Reshaping a nanobody against a bacterial acyl carrier protein

The most distinctive residue of this site is a serine at the start of a helix, the usual attachment point for an acyl carrier protein's phosphopantetheine arm. The target here was a bacterial member of that family, and the binder was a 121-residue nanobody. All structures and binding effects described below are computed predictions rather than measurements.

Target sequence: MTDKTATDITKEIRAFLEENYLLSDDGSKLDENTSLLDEGIIDSTGVLELITFLEDEFGITVEDDEILPENLDSLAKITAYVERKSK

Starting nanobody: QVQLVESGGGLVQAGGSLRLSCAASGYSLSRYALGWFRQAPGKEREGVAAMDIFGVRALYADSVKGRFTISRDKGKNTVYLQMDSLKPEDTATYYCAATQGSMEFENFDQWGQGTQVTVSS

Numbering runs sequentially along each chain and follows no antibody scheme. Every replacement was in the binder, and each mutant was made from, and compared with, the best design so far.

1. The first mutant, p.Ser30Arg/p.Gly101Asn, changed CDR1 and CDR3. The starting nanobody could not be placed reliably on the target, so neither old residue had known partners. Relative to that design, predicted binding deteriorated. The mutant's position was just as uncertain, leaving no contacts to explain the drop.

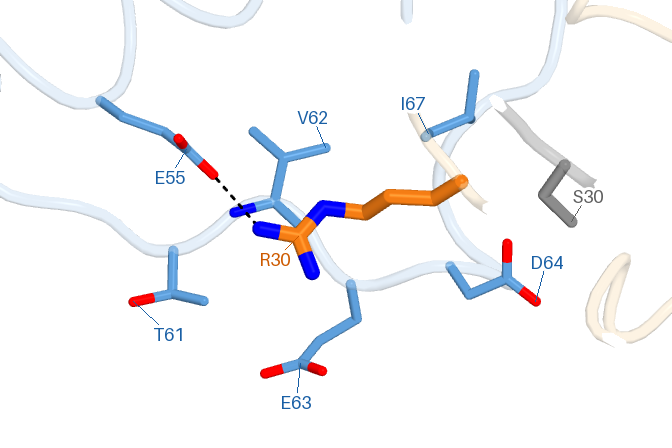
The binder's p.Ser30Arg near target Glu63, Asp64 and Ile67, with the old side chain gray, the new one orange and target residues blue. Only one of the repeated predictions is pictured each time, with dashes for its possible hydrogen bonds; the discussion ignores those that don't recur across predictions.

2. Next, p.Ile53Phe/p.Phe54Tyr altered two hydrophobic CDR2 residues whose partners were unknown. With this pair, the predicted affinity for the target fell. Adjacent aromatic rings added bulk to the loop but produced no dependable binding mode.

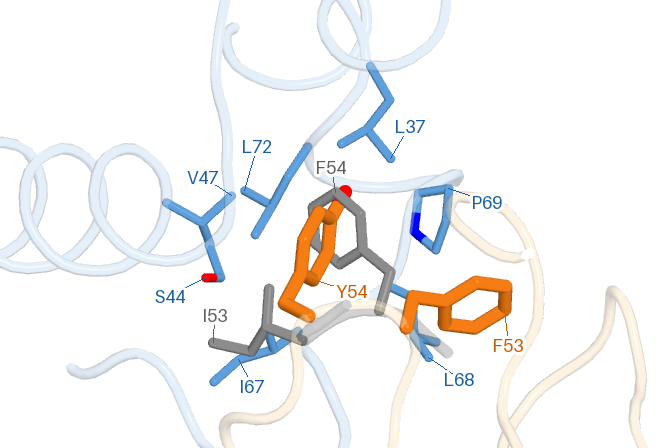
The p.Ile53Phe/p.Phe54Tyr replacements with target Leu37, Val47, Ile67 and Leu72.

3. In p.Ser28Trp/p.Gln100Met, two polar residues in CDR1 and CDR3, again without assignable contacts, became hydrophobic. The computed verdict was an impaired binder. The extra nonpolar surface did not settle the nanobody onto the target.

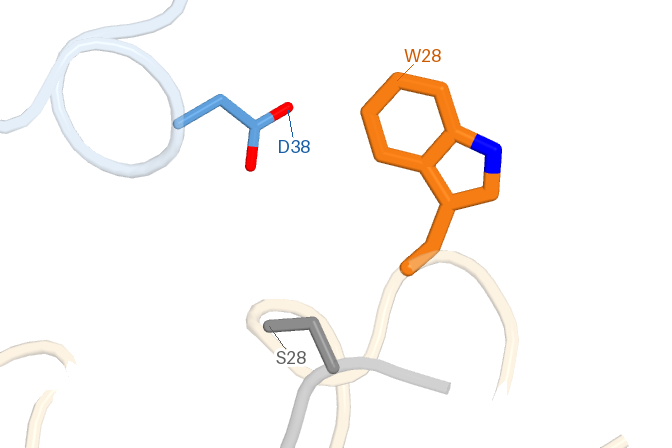
The p.Ser28Trp replacement near target Asp38, with the old binder laid onto the new pose.

4. The mutant p.Ile53Leu/p.Arg57Glu/p.Gly101Tyr reshaped one CDR2 side chain, reversed the charge of another and put a ring into CDR3, all at positions with no established partners. Introduced together, these replacements compromised the modelled affinity. Docking remained ambiguous, so the cause could not be traced.

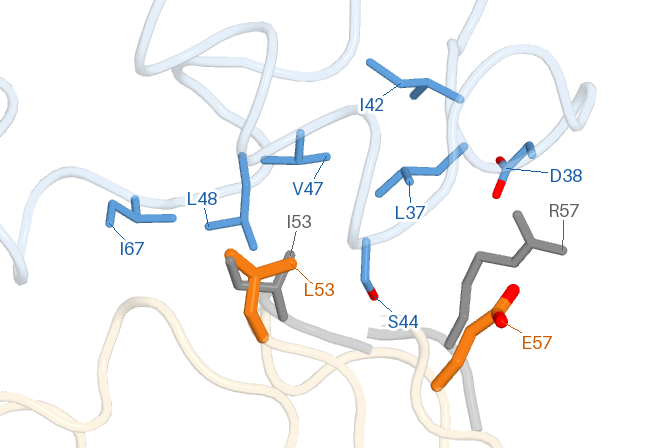
The p.Ile53Leu/p.Arg57Glu replacements with target Leu37, Asp38, Val47 and Leu48.

5. With p.Leu34Ser/p.Glu104Arg, a CDR1 leucine became polar and a CDR3 acid became basic; neither had a known contact. Predicted affinity fell, and the starting design remained the reference. No credible complex emerged. Position 34 usually faces a nanobody's core, where serine may be a poor filler.

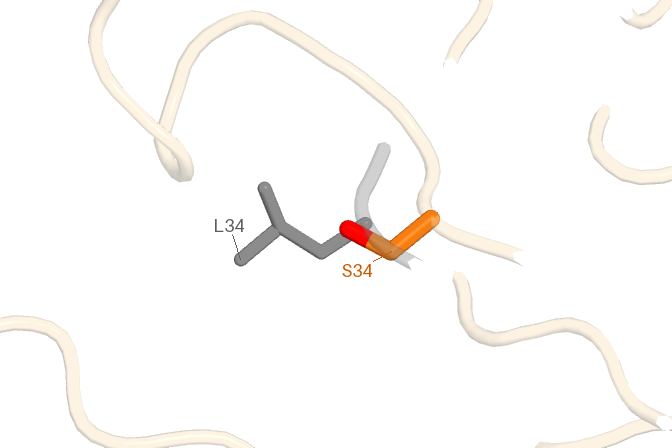
The p.Leu34Ser replacement, with no target residue close enough to draw.

6. The pair p.Phe54Leu/p.Ala58Thr changed two CDR2 residues that still lacked defined partners. Predicted binding improved greatly, making this the best design so far. The nanobody now had a well-defined position, with its Leu54 nestled among target Leu37, Val47, Ile67, Leu68, Pro69, Leu72 and Asp73. A branched aliphatic side chain plausibly suited this largely hydrophobic pocket better than a flat ring. Thr58 made no lasting target contact, which pointed to the leucine, although the two were not tested separately.

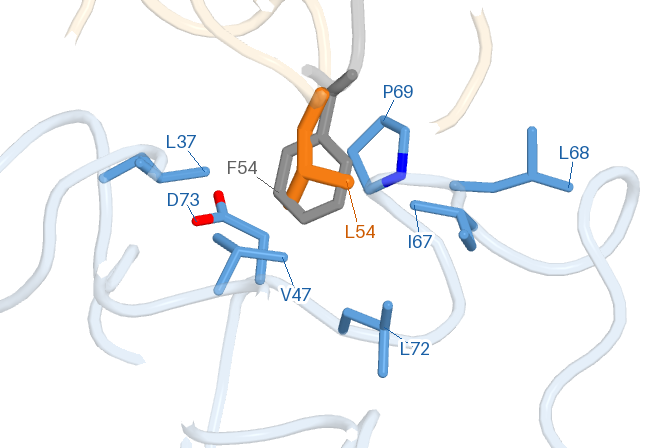
The p.Phe54Leu replacement among target Leu37, Val47, Ile67, Pro69 and Leu72.

7. Then came p.Ser30His/p.Ala33Asp/p.Gln100Val. Binder Ser30 had hydrogen-bonded to the backbone of target Asp64, Ala33 had grazed target Ser44, and Gln100 had brushed Thr45 and Leu48. Predicted affinity rose sharply, and all three replacements were carried forward. His30 rested against Asp64, Asp33 hydrogen-bonded to Ser44, and Val100 lay against Ser44 and Thr45. The backbone of binder Gly101 also bonded to Ser44. These gains apparently outweighed the hydrogen bonds lost from binder positions 30, 31 and 53. A carboxylate is a natural partner for a serine at the start of a helix, though the credit belonged to the set.

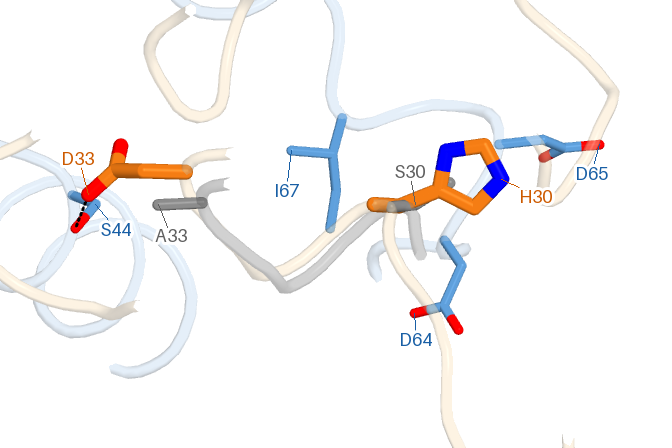
The p.Ser30His/p.Ala33Asp replacements with target Ser44, Asp64 and Ile67.

8. In p.His30Ser/p.Leu54Phe/p.Met103Arg, two positions reverted and CDR3 gained a charge. His30 had touched target Asp64, Leu54 had occupied the pocket, and Met103 had no regular partner. The modelled result was a severely impaired binder. Ser30 and Phe54 reached the same target residues as before, but binder Asp52 came away from Leu37, and Val56 from Leu37 and Asp38. The ring may have displaced its CDR2 neighbours, and new hydrogen bonds to the target backbone did not compensate.

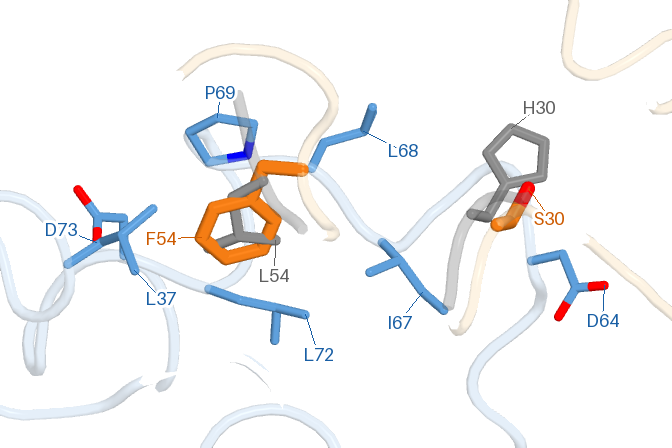
The p.His30Ser/p.Leu54Phe replacements with target Leu37, Asp64, Ile67 and Leu72.

9. The mutant p.Asp33Gly/p.Asp52Leu removed two binder aspartates, the first bonded to target Ser44 and the second lying against Leu37. Expected affinity was badly compromised, and the complex no longer had a reliable geometry. Glycine could not supply the side-chain hydrogen bond, and Asp52 may have helped shape CDR2 in a way leucine could not. Either loss might have been responsible.

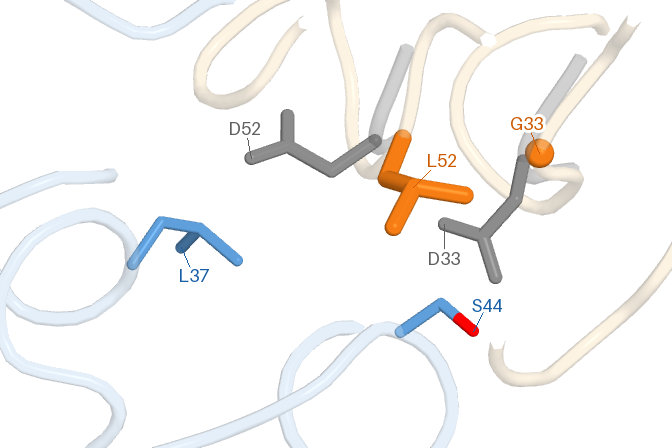
The p.Asp33Gly/p.Asp52Leu replacements near target Leu37 and Ser44, with the mutant laid onto the earlier design's pose.

10. Next was p.Val56Gly/p.Gly101Ala/p.Ser102Leu. Val56 had covered target Leu37, Asp38 and Asp73, Gly101 had its backbone bond to Ser44, and Ser102 had no consistent contact. With these introduced, computed affinity fell steeply. Gly56 only skimmed Asp38, neither Ala101 nor Leu102 engaged the target, and binder Val100 left Ser44 and Thr45. The design had probably lost both nonpolar cover at the pocket's rim and the close approach that glycine allowed CDR3.

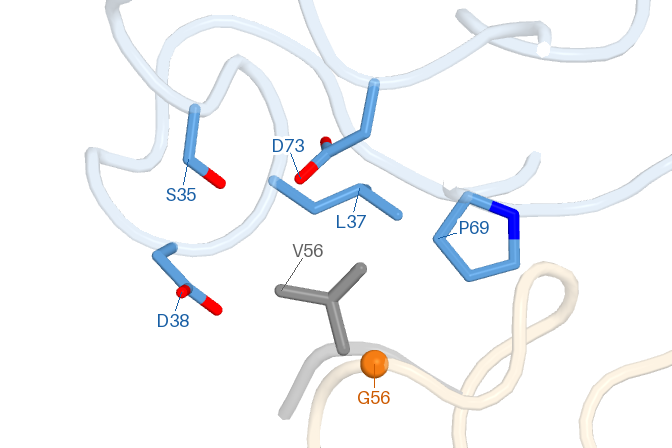
The p.Val56Gly replacement beside target Leu37, Asp38 and Asp73.

11. The pair p.Tyr32Phe/p.Glu104Arg changed two residues with no persistent target contact. Relative to the best design so far, predicted binding deteriorated. The new residues also stayed clear of the target, so any effect was presumably indirect. Binder Ile53 gained a backbone bond to target Ser44 and contact with Ile67, while Asp52 lost Leu37 and Val100 lost Ser44 and Thr45.

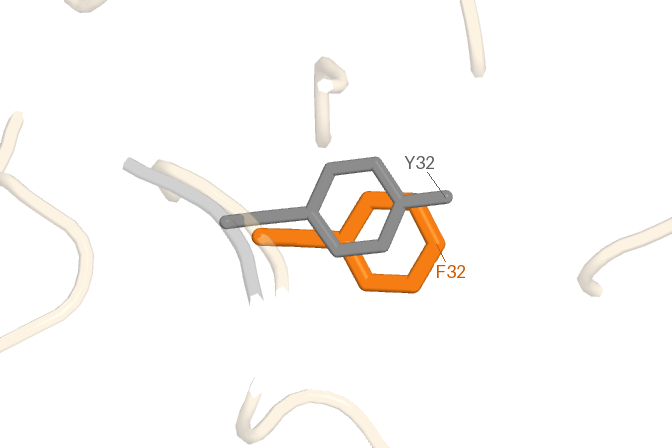
The p.Tyr32Phe replacement, with no target residue near enough to show.

12. All of p.Asp52Thr/p.Val56Ile/p.Arg57Ser fell within CDR2. Each old residue had leaned on target Leu37, with Val56 and Arg57 also reaching Asp38, and Val56 reaching Asp73. Modelled affinity dropped heavily, and the nanobody could no longer be placed with confidence. Altering this whole rim may have undermined the seating of binder Leu54. Both mutants lacking Asp52 had lost their defined position, which suggested a structural role without proving it.

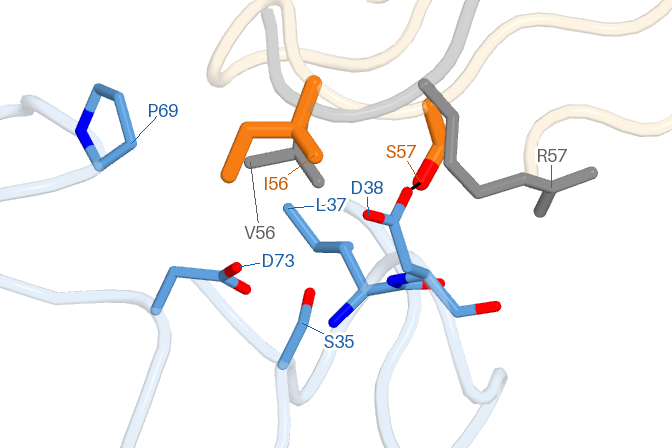
The p.Val56Ile/p.Arg57Ser replacements near target Leu37, Asp38 and Asp73.

13. In p.Arg57Glu/p.Val100Arg/p.Asn107Gly, the outgoing Arg57 had lain against target Leu37 and Asp38, Val100 against Ser44 and Thr45, and Asn107 against no steady partner. The prediction was a much weaker binder. Glu57 kept the same neighbours but brought a negative charge close to Asp38, a likely source of repulsion. Arg100 made only glancing contact with Thr45 and Leu48, Gly107 made none that lasted, and binder Gly101 lost its bond to Ser44.

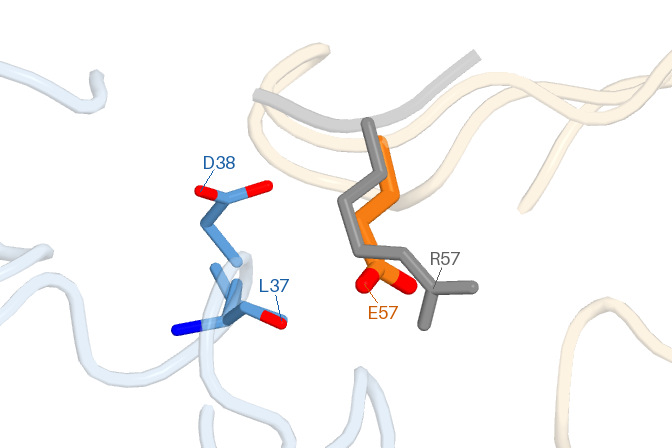
The p.Arg57Glu replacement next to target Leu37 and Asp38.

14. The mutant p.Asp33Asn/p.Ile53Leu/p.Gly101His changed three partners of target Ser44. Asp33 and the Gly101 backbone had hydrogen-bonded to it, while Ile53 had touched it along with Val47 and Leu48. Together the replacements severely compromised predicted affinity. Asn33 kept the hydrogen bond and Leu53 kept the same neighbours, but His101 lost the backbone bond and merely brushed Thr45. Binder Val100 also pulled away. A side chain at 101 probably obstructed CDR3, though losing the charge at 33 could have contributed.

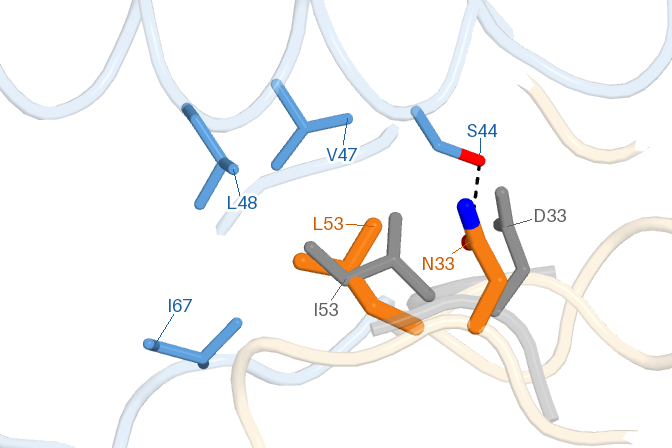
The p.Asp33Asn/p.Ile53Leu replacements with target Ser44, Val47 and Leu48.

15. Next, p.His30Asn/p.Val56Tyr replaced the histidine touching target Asp64 and the valine touching Leu37, Asp38 and Asp73. Computed affinity fell a long way. Asn30 added a hydrogen bond to the Asp64 backbone, but Tyr56 no longer reached Asp73. Binder Leu54 also lost Asp73, Asp52 lost Leu37, and Arg57 lost Asp38. The likeliest reading was that tyrosine was too bulky for the rim and loosened CDR2.

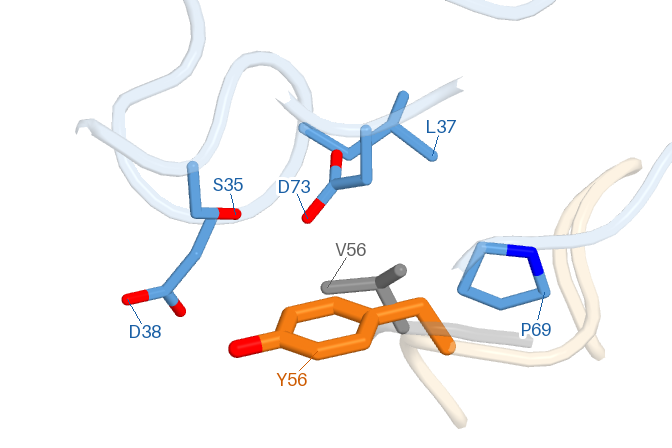
The p.Val56Tyr replacement beside target Leu37, Asp38 and Asp73.

16. None of the residues replaced in p.Leu34Val/p.Met103Phe/p.Glu104Arg had held a stable target contact. Predicted binding improved, and this became the best design so far. The new side chains did not engage the target either. Instead, binder Arg57 gained a hydrogen bond to the backbone of target Leu37, and the Gly101 backbone added one to Thr45, while Val100 eased off Ser44 and Thr45. The loops may have been better supported from within. Arg104 had also appeared in two weaker mutants, so it was no guarantee of a gain.

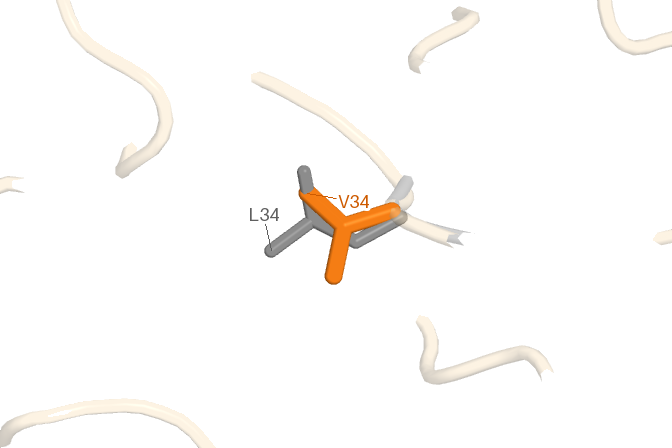
The p.Leu34Val replacement, with no target residue within drawing range.

17. In p.His30Ser/p.Phe103Pro/p.Arg104Tyr, only the outgoing His30 had a regular target partner, Asp64. Expected affinity fell markedly. Ser30 still touched Asp64, and Pro103 and Tyr104 stayed off the target. However, binder Arg57 lost its bond to Leu37, and framework Lys74 traded its Glu70 salt bridge and Leu68 contact for a bond to the Ile67 backbone. The smaller residue at 30, or a CDR3 reshaped by proline, may have shifted the nanobody.

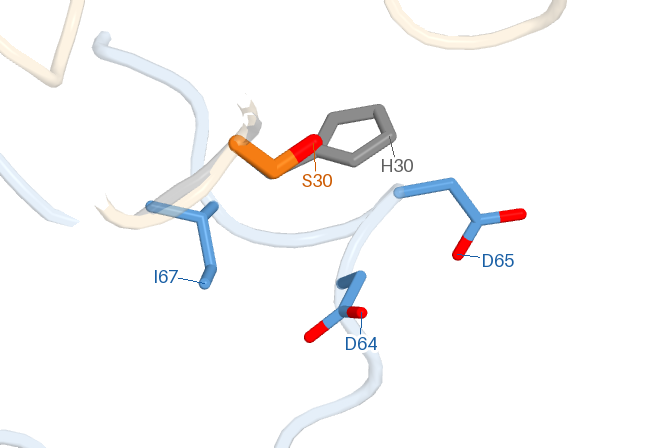
The p.His30Ser replacement near target Asp64, Asp65 and Ile67.

18. The mutant p.Ser28Arg/p.His30Met/p.Val100Tyr replaced a serine hydrogen-bonded to target Asp64, the histidine resting on that same residue, and a valine now only skimming Ser44, Thr45 and Leu48. The computed verdict was a strongly impaired binder. Arg28 formed a salt bridge with Asp64, Met30 stayed against it, and Tyr100 settled onto Leu48, yet binder Gly101 lost its bond to Ser44. An exposed salt bridge often yields little, and here it may have been outweighed by the disturbance to CDR3.

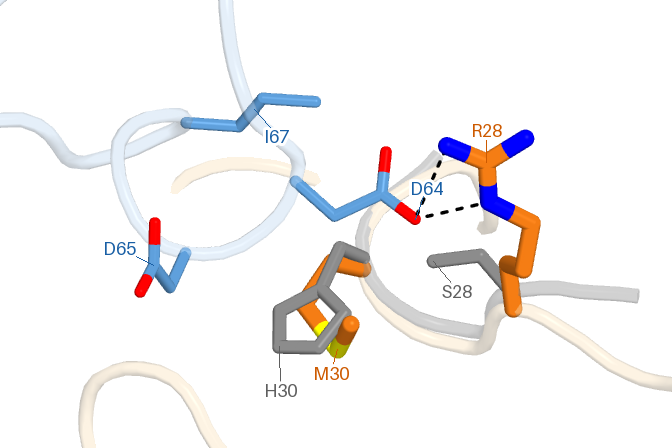
The p.Ser28Arg/p.His30Met replacements with target Asp64, Asp65 and Ile67.

19. In p.Ser28His/p.Leu54Met/p.Gly101Tyr, Ser28 had bonded to target Asp64, Leu54 had filled the pocket, and the Gly101 backbone had bonded to Ser44 and Thr45. Modelled affinity was heavily compromised. Met54 reached the same pocket residues, but His28 and Tyr101 only grazed Asp64 and Thr45, respectively, and binder Arg57 lost its bond to Leu37. The missing hydrogen bonds were a plausible cause, so methionine's own effect remained unclear.

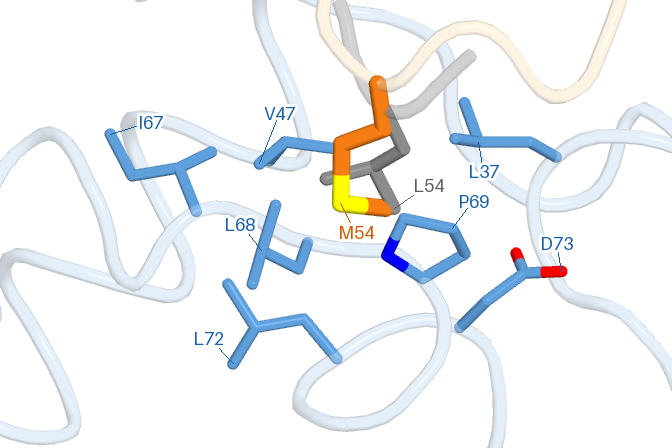
The p.Leu54Met replacement among target Leu37, Val47, Ile67 and Leu72.

The overall best was mutant 16, which also carried the replacements from mutants 6 and 7. It had a confidently modelled interface and was predicted to bind far better than the starting nanobody.

Final sequence: QVQLVESGGGLVQAGGSLRLSCAASGYSLHRYDVGWFRQAPGKEREGVAAMDILGVRTLYADSVKGRFTISRDKGKNTVYLQMDSLKPEDTATYYCAATVGSFRFENFDQWGQGTQVTVSS

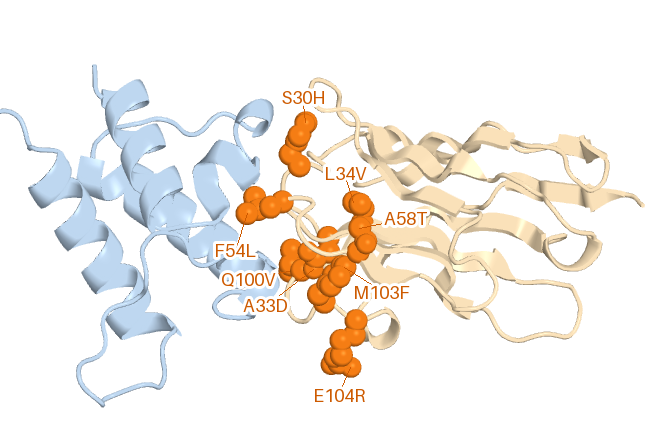
The whole final complex, with the target pale blue, the binder pale orange and side chains that differ from the start as orange spheres.

For this target, the predictions favored an aliphatic CDR2 anchor, with binder Leu54 in the pocket formed by target Leu37, Val47, Ile67, Pro69 and Leu72, and Ile53 beside it on Val47 and Leu48. Around the rim they favored Asp52, a compact Val56, and Arg57 near target Asp38. Target Ser44 and Thr45 were best served by hydrogen bonds, from binder Asp33 to the serine and from the Gly101 backbone to both. The target's acids were met by polar or basic partners: Ser28, His30 and a salt-bridging Arg31 at Asp64, and framework Lys74 at Glu70.

The predictions disfavored mutants with aromatic rings at 54 or 56, glycine at 56, an acid at 57, any side chain at 101, or the loss of His30, Asp33 or Asp52. Since replacements always came in groups, these preferences remain inferences. An added salt bridge or hydrogen bond was not enough when the CDR2 rim or the grip on Ser44 loosened.